Antibody recognition of a CRM domain-containing protein

The surface that this antibody Fv covers on its target, a CRM domain-containing protein, is mostly helical, with a few loop residues alongside. It mixes nonpolar side chains with charged and polar ones.

Target sequence: MLSREKKSLRQIAHHLDSVILVGDQGVTSGVELETERALKDHELIKVKISISDREARDLAAHALAATCHAEIVQRIGRVFVFYRENPKANPKLSNVKRFA

Starting antibody: VH: DVQLQESGPSLVKPSQTLSLTCSVTGDSVSNNYWSWIRKFPGNRLEYMGYVRSSGYIYYNPSLKSRISITRDTSKNQYYLDLNSVTTEDTATYYCANGIGEYWGQGTLVTVSA VL: DIVLTQSPATLSVTPGNSVSLSCRASQSVGFNLHWYQQKSHESPRLLIKAAILRVSGIPSRFSGSGSGTDFTLSINSVETEDFGMYFCQQDTPKSNTFGGGTKLEIK

Here is the predicted structure of the unmutated complex.
């Protein structure tokens, strides 16, 4: 992904609330399922990871993104912005399309 | 409890099209993504392609001119068509979901005159 | 395309000992690396996804580590049911390839 594409996505993400929470149990199958649904619908989402250890938090974020084939476009503290394009996403649900 | 099962011919002649069906229960083929993988004699695995919930399709570049993956959500099935087969396409063919949390049993397809 | 090189090709081990299996990618795959076991006459079984996430139902003696180009599958205290083939696989956005496998056999 090009840097200017990431910049555009980060500007949109500023308006978003976190929709996925990853707690102390880490990347569970439930978290993966919810993240997959959110990416399919919204394409661009915020994931908050409440794991206290910074390195474990980064590993969890990257592993979750990999299982969902998403790219991490920004990190703000414990919040990670995930992106996965869905050309057939509903324009009313897609954060990229409705905030473009 | 997702289950996948391959069906189709066990013998195909060179130059013909190999057509396989994967029947899925316990999940919808409109969710997640659904793959075809094959194993050659000698334990070499090859990822052939997948179809995602969005309709996006990945094909292995070495097969791109010959491969087609499609799905039928009303039957909850997805399909592999491999055109212009040769004896080098003899393999066990597997269907699998996503990154392979569930696999079919595999079906041996022999390409022979 | 992205080549995955698994080493060693064959690993002989006495049950109870621990082993490490290597998978090296020709270019970075980030965390998009998965480990499978395949026993004779069985379908492949996913062990580790996204380099480090053990799949539900997989015994805790299996673990994955690494990112980028160098990956390791570790098996602590190998049991007799662990013998068979082990494959790594990567699934970056434009590429999907398997390694050549490592055969784990009884010493």
């Amino acid at each position: 992904m090009l840097s200017r594409e990431k910049k555009s996505l980060r500007q949109i993400a500023h308006h978003l609330d976190s929709v996925i929470l990853v707690g102390d149990q880490g990347v569970t199958s439930g978290v993966e399922l919810e993240t997959e649904r959110a990416l399919k619908d919204h394409e661009l989402i915020k994931v908050k990871i409440s794991i206290s250890d910074r390195e474990a938090r980064d590993l969890a974020a990257h592993a979750l993104a990999a299982t969902c084939h998403a790219e991490i476009v920004q990190r703000i503290g414990r919040v990670f912005v995930f992106y996965r394009e869905n050309p057939k996403a509903n324009p009313k649900l897609s954060n990229v399309k409705r905030f473009a | 409890d997702v289950q996948l099962q391959e069906s189709g011919p066990s013998l195909v002649k060179p130059s013909q099209t190999l057509s396989l069906t994967c029947s899925v229960t316990g999940d919808s083929v409109s969710n997640n993504y659904w793959s075809w993988i094959r194993k050659f004699p000698g334990n070499r695995l090859e990822y052939m392609g997948y179809v995602r919930s969005s309709g996006y399709i990945y094909y292995n570049p070495s097969l791109k001119s010959r491969i087609s993956i499609t799905r039928d959500t009303s039957k909850n099935q997805y399909y592999l068509d491999l055109n212009s087969v040769t004896t080098e396409d003899t393999a066990t063919y597997y269907c699998a979901n996503g990154i392979g949390e569930y696999w079919g049993q595999g079906t041996l397809v022999t390409v022979s005159a | 395309d992205i080549v995955l090189t698994q080493s060693p090709a064959t690993l002989s081990v006495t049950p109870g000992n621990s082993v490490s299996l290597s998978c090296r990618a020709s270019q970075s795959v980030g965390f998009n690396l998965h480990w499978y076991q395949q026993k004779s006459h069985e379908s492949p079984r996913l062990l580790i996804k996204a380099a480090i996430l053990r799949v539900s139902g997989i015994p805790s003696r299996f673990s994955g580590s690494g990112s980028g180009t160098d990956f390791t599958l570790s098996i602590n205290s190998v049991e007799t049911e662990d013998f068979g083939m082990y494959f790594c696989q990567q699934d970056t956005p434009k590429s999907n390839t398997f390694g050549g496998g490592t055969k784990l056999e009884i010493k």

No experiment stands behind the structures or binding outcomes described here; all are computed predictions. Residues are numbered sequentially along each chain, without an antibody numbering scheme.

At the start, the light chain lies across target Val27, Leu59, His62, Ala63, Ala66 and Thr67, while both chains hydrogen-bond to target His69, a loop residue. Each mutant is built from and compared with the reference, the best design so far.

Heavy-chain Ser54Leu with light-chain Lys49Tyr is predicted to underperform the reference. Heavy-chain Ser54, in CDR-H2, only grazes target Asn86 and Lys88, but light-chain Lys49, a framework residue, forms a salt bridge with target Glu32 and rests against Thr67. Tyrosine cannot supply that charge, a plausible cost, although the mutant has no reliable pose to confirm it.

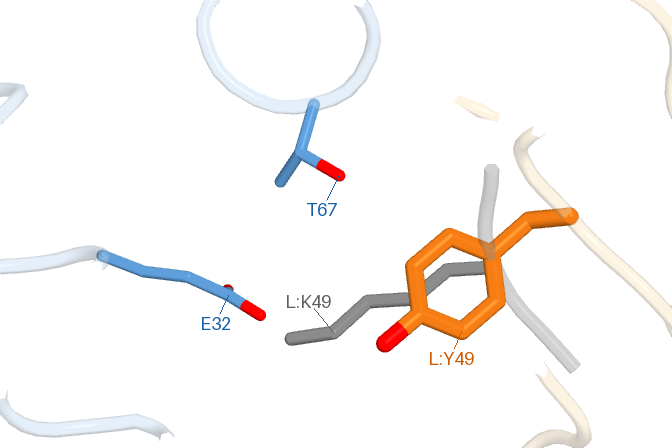
Light-chain Lys49Tyr beside target Glu32 and Thr67, with the old side chain gray, the new one orange and target residues blue. Only one of the repeated predictions is pictured each time, with dashes for its possible hydrogen bonds; the discussion ignores those that don't recur across predictions.

Heavy-chain Ser53Tyr/Ser54Pro with light-chain Ile52Ser/Leu53Ile seems to hurt predicted binding. In the reference, the two light-chain residues, both in CDR-L2, cover target Val27, Leu59 and Ala63, and heavy-chain Ser53 meets target Lys40. The new arrangement is uncertain, but serine would give up nonpolar surface, and proline may distort CDR-H2.

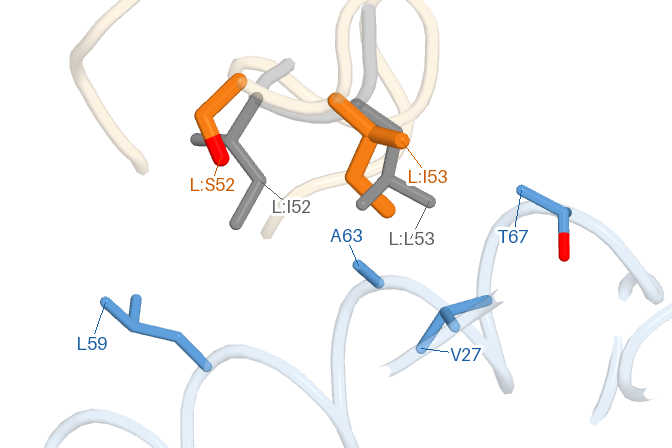
Light-chain Ile52Ser/Leu53Ile overlaid on the reference pose, near target Val27, Leu59 and Ala63.

Computed binding strength for heavy-chain Ile57Thr with light-chain Ile52Tyr is higher than for the reference, and both swaps are carried forward. The tyrosine keeps isoleucine's contacts with target Leu59 and Ala63 and adds hydrogen bonds to the backbone of Leu59 and Ala60. A ring tipped with a hydroxyl can serve both needs, which probably explains the gain, since heavy-chain position 57 in CDR-H2 makes no lasting contact before or after. Elsewhere, heavy-chain Asn32 now meets target Glu36 and heavy-chain Tyr50 meets target His69, against which light-chain Asp91 loses its packing.

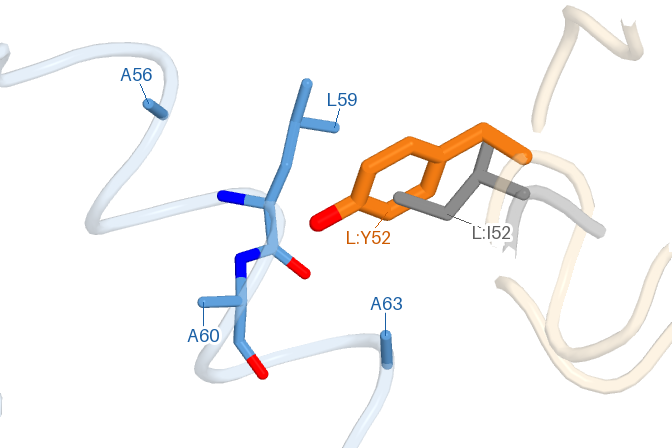
Light-chain Ile52Tyr with target Leu59, Ala60 and Ala63.

Modeling suggests that heavy-chain Asn32Gly/Tyr33Asn greatly loosens binding relative to the new reference. These CDR-H1 residues lie against target Glu36 and His69, respectively, before the swaps. No dependable pose emerges afterward; the smaller side chains may forfeit those contacts, and glycine may make the loop too flexible.

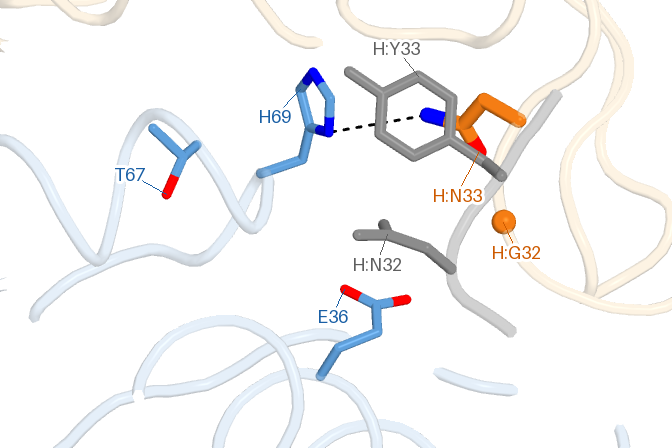
Heavy-chain Asn32Gly/Tyr33Asn with target Glu36, Thr67 and His69.

With heavy-chain Asn31Asp and light-chain Ala50Leu, predicted binding weakens sharply. Light-chain Ala50 in CDR-L2 sits directly against target Ala63, where leucine may not fit. Heavy-chain Asn31 in CDR-H1 touches target Leu33, so aspartate would bring negative charge toward a helix bearing Glu32 and Glu36. Either could explain why the mutant cannot be placed with confidence.

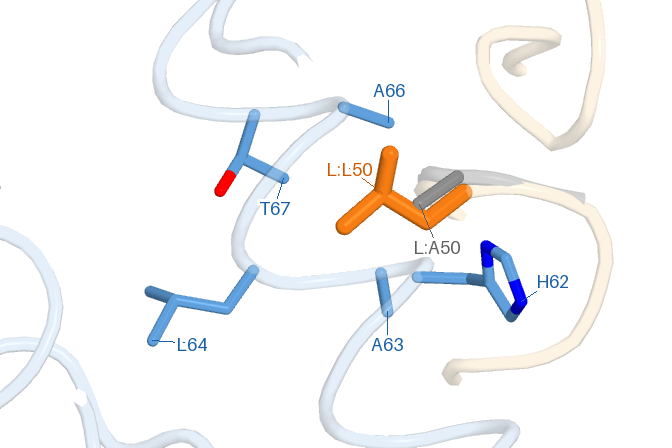
Light-chain Ala50Leu overlaid on the reference pose, near target His62, Ala63 and Ala66.

Heavy-chain Tyr33Leu/Ser54Asn with light-chain Ala50Met/Leu53Lys is expected to fall far short of the reference. Its binding geometry is unresolved, but it again enlarges the alanine facing target Ala63. It also puts a charge where light-chain Leu53 covers target Val27 and Ala63, and removes a ring from beside target His69. Crowding and charge on the nonpolar patch are reasonable suspects.

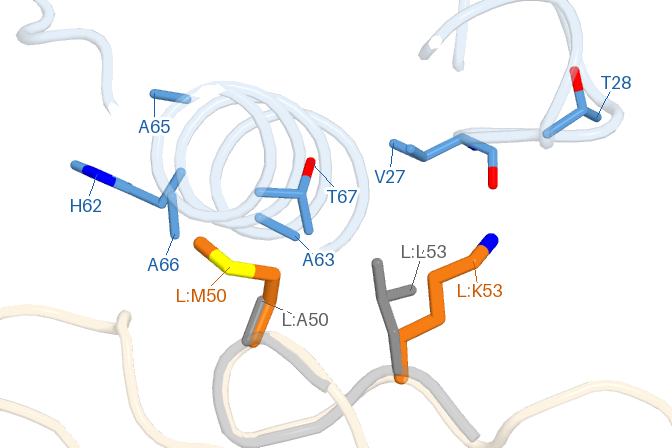
Light-chain Ala50Met/Leu53Lys overlaid on the reference pose, near target Val27 and Ala63.

Heavy-chain Ser53Ala with light-chain Asn32Asp appears to hurt computed binding badly. The serine only brushes target Glu36 and Lys40, while the asparagine, in CDR-L1, lies against target Ala66. Aspartate has nearly the same shape, but a methyl group offers its charge no compensation for lost water. Without a trustworthy pose, the missing serine hydroxyl cannot be excluded as a cause.

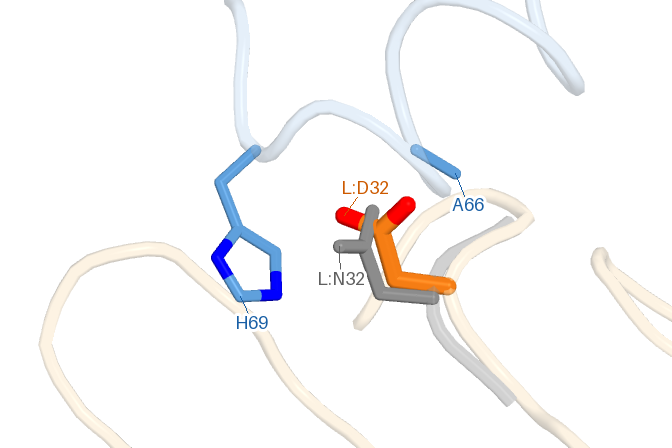
Light-chain Asn32Asp overlaid on the reference pose, near target Ala66 and His69.

Predicted binding strength for heavy-chain Arg52His with light-chain Lys49Arg/Tyr52Arg/Asp91Glu is far lower than for the reference. Heavy-chain Arg52 in CDR-H2, though close to the like charge of target Arg84, forms a salt bridge with Glu36 and a hydrogen bond to His69. Histidine is shorter and mostly neutral. The light-chain swaps also alter the partners of target Glu32, His69 and the Leu59 and Ala60 backbone. No clear pose results, perhaps because several polar contacts fail together.

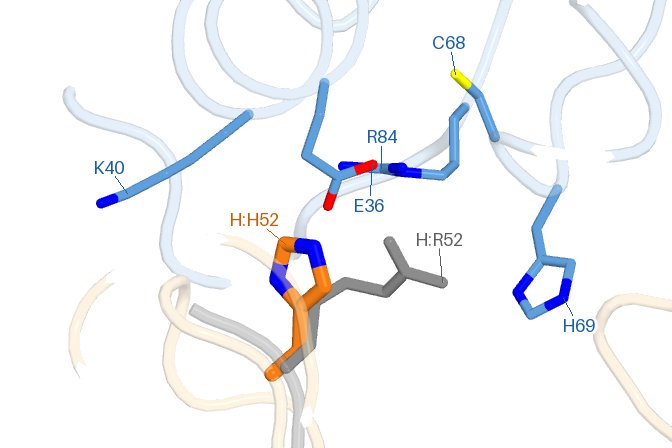
Heavy-chain Arg52His overlaid on the reference pose, near target Glu36, His69 and Arg84.

The modeled complex suggests that heavy-chain Tyr33Arg with light-chain Asn32Ala tightens binding, and this mutant becomes the reference. Both positions actually touch the target less: arginine skims Thr67 and His69, and alanine skims Ala66. However, heavy-chain Ile99 in CDR-H3 now reaches target Thr67, and light-chain Pro93 in CDR-L3 reaches target His69, while heavy-chain Asn32 leaves target Glu36. The benefit may come from the interface settling differently, and neither swap can be credited alone.

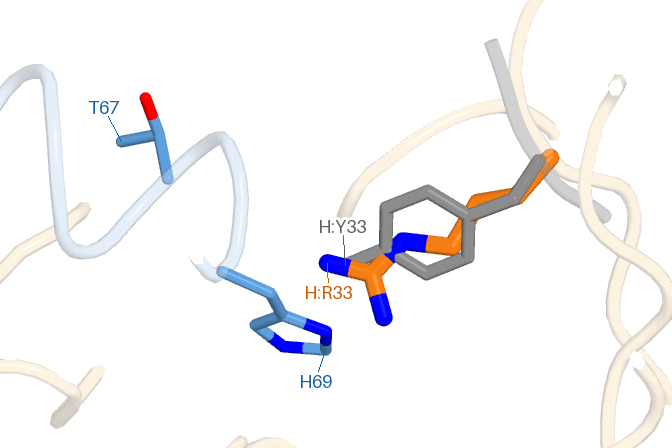
Heavy-chain Tyr33Arg with target Thr67 and His69.

With heavy-chain Glu101Leu and light-chain Ala32Lys/Lys49Ser/Pro93Ala, expected binding drops steeply. Removing heavy-chain Glu101 from CDR-H3 should relieve repulsion with target Glu32, but losing light-chain Lys49 removes the salt bridge to that same residue. The mutant also sets a long, charged side chain by target Ala66 and takes the proline ring from His69. Its pose is uncertain, but these costs presumably outweigh any relief.

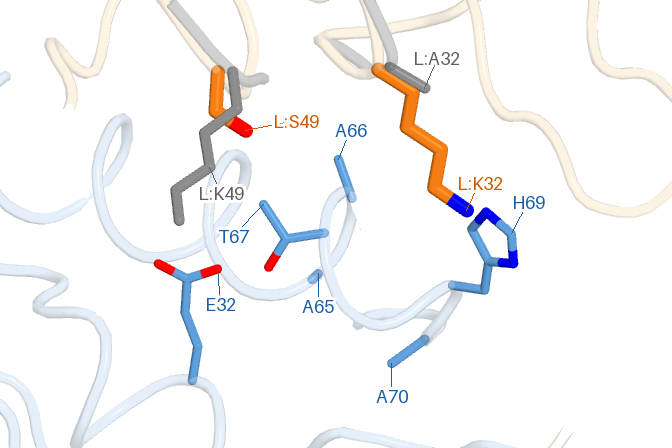
Light-chain Ala32Lys/Lys49Ser overlaid on the reference pose, near target Glu32, Ala66 and Thr67.

Heavy-chain Tyr50Pro/Ser54Leu, both in CDR-H2, is predicted to underperform the reference. Leucine gains contact with target Lys40, but proline loses the tyrosine's hold on His69. Although heavy-chain Tyr56 now meets that histidine, heavy-chain Arg52 loses both its hydrogen bond to it and its salt bridge with target Glu36. The added packing apparently does not repay these losses.

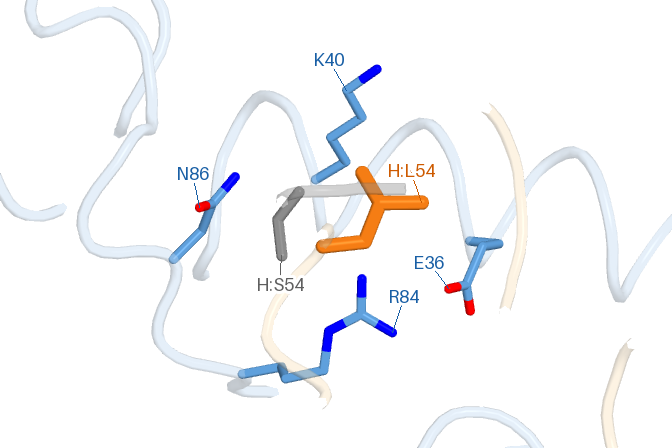
Heavy-chain Ser54Leu with target Glu36, Lys40, Arg84 and Asn86.

Heavy-chain Ser30Thr/Ser53Tyr with light-chain Phe31Tyr/Asp91Thr seems to hurt modeled binding severely. In the reference, light-chain Asp91 in CDR-L3 holds target His69 through hydrogen bonds and packing, and light-chain Phe31 in CDR-L1 covers target Leu59 and His62. Both serines lightly touch target Lys40. The mutant cannot be reliably positioned; the lost carboxylate is a likely cause, though added bulk may contribute.

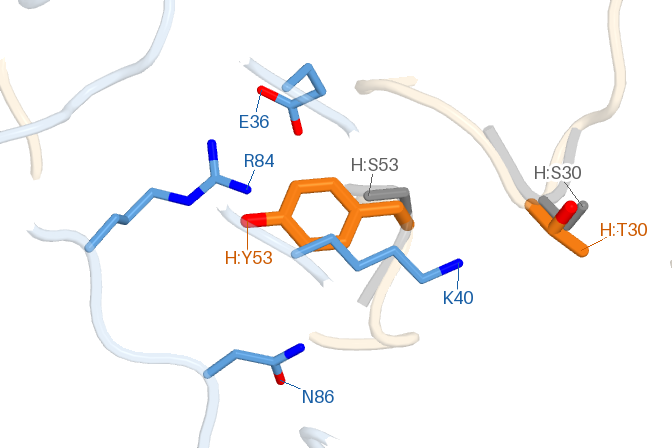
Heavy-chain Ser30Thr/Ser53Tyr overlaid on the reference pose, near target Glu36 and Lys40.

Computed binding strength for heavy-chain Ser30Thr/Tyr50Phe with light-chain Tyr52Leu/Asp91Ala is far below that of the reference. Target His69 again loses its carboxylate partner, and the heavy-chain ring against it loses a hydroxyl. Leucine also replaces the ring on target Leu59. No convincing pose is found, but the result fits a need for polar partners around the histidine.

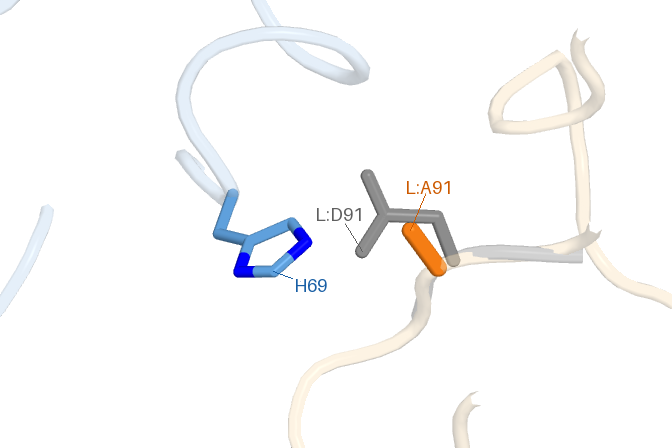
Light-chain Asp91Ala overlaid on the reference pose, near target His69.

The modeled complex suggests that heavy-chain Ser53Glu/Ile99Thr with light-chain Thr92Glu/Pro93His loosens binding greatly. Heavy-chain Glu53 trades light contact with target Glu36 and Lys40 for a backbone hydrogen bond with Lys88. Heavy-chain Thr99 leaves target Thr67, and both new CDR-L3 residues leave target His69. Heavy-chain Asn32 and Arg33 pick up target Lys40 and His69, respectively, but heavy-chain Tyr50 and Arg52 lose their hold on that histidine, and the salt bridge to target Glu36 breaks. The antibody appears to shift into a poorer fit.

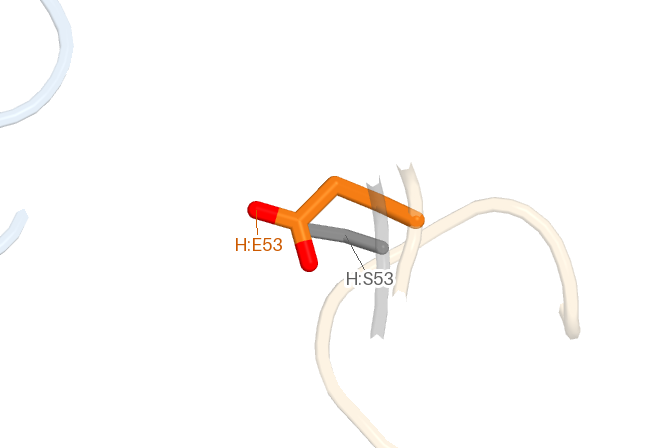
Heavy-chain Ser53Glu, with the reference overlaid on the mutant's pose and no target residue near enough to draw.

With heavy-chain Val29Ile/Ser30Thr/Ile99Val and light-chain Ala51Met, predicted binding improves, and all four swaps are kept. Heavy-chain Val99 preserves the contact with target Thr67, and heavy-chain Thr30 grazes target Lys40 as serine does. Heavy-chain position 29 in CDR-H1 and light-chain position 51 in CDR-L2 make no persistent contact before or after, so the direct contacts do not explain the gain. The loops may adjust subtly, since heavy-chain Asn32 now meets target Leu33 and light-chain Tyr52 recovers a lapsed hydrogen bond to the target Leu59 backbone.

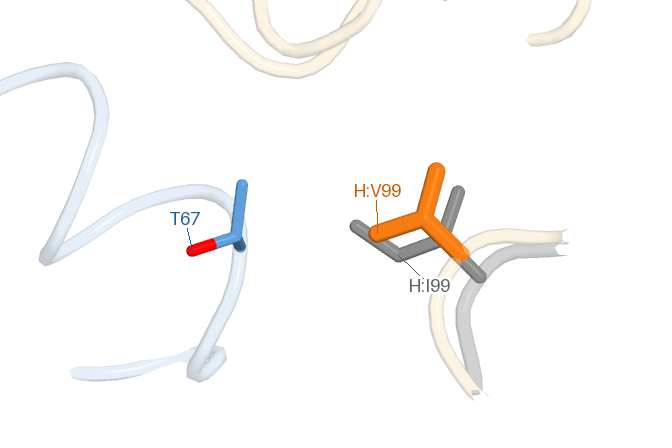
Heavy-chain Ile99Val with target Thr67.

This mutant is the best design overall, with a confidently modeled interface and predicted binding far better than at the start. It carries heavy-chain Val29Ile/Ser30Thr/Tyr33Arg/Ile57Thr/Ile99Val and light-chain Asn32Ala/Ala51Met/Ile52Tyr.

Final antibody: VH: DVQLQESGPSLVKPSQTLSLTCSVTGDSITNNRWSWIRKFPGNRLEYMGYVRSSGYTYYNPSLKSRISITRDTSKNQYYLDLNSVTTEDTATYYCANGVGEYWGQGTLVTVSA VL: DIVLTQSPATLSVTPGNSVSLSCRASQSVGFALHWYQQKSHESPRLLIKAMYLRVSGIPSRFSGSGSGTDFTLSINSVETEDFGMYFCQQDTPKSNTFGGGTKLEIK

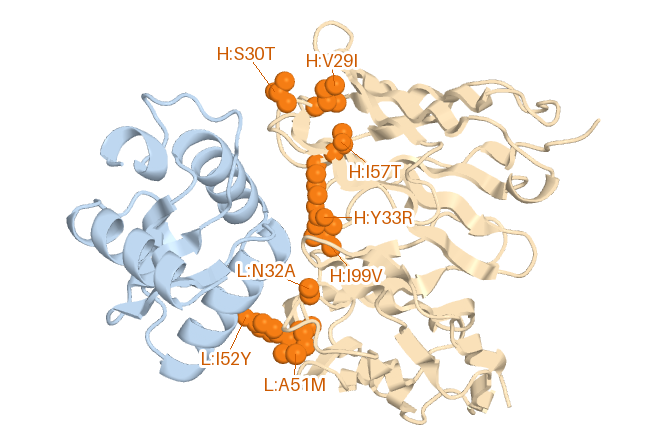
The final complex, with the target pale blue, the antibody pale orange and side chains that differ from the start as orange spheres.

The predictions favor a binder that surrounds target His69 with hydrogen-bonding partners, here heavy-chain Arg33, Tyr50 and Arg52 and light-chain Asp91, with light-chain Pro93 packed alongside. They favor positive charges opposite the target's glutamates: light-chain Lys49 for Glu32 and heavy-chain Arg52 for Glu36. Over target Val27, Leu59 and Ala63, they favor nonpolar light-chain Phe31 and Leu53, a small Ala50, and a Tyr52 that also reaches the helix backbone. A branched nonpolar residue at heavy-chain position 99 suits target Thr67.

The changes to avoid appear to be bulk at light-chain position 50, charge at light-chain positions 32 and 53, proline in CDR-H2, and loss of either salt bridge or the light-chain Asp91 carboxylate. Because every mutant combines swaps, each of these preferences remains an inference.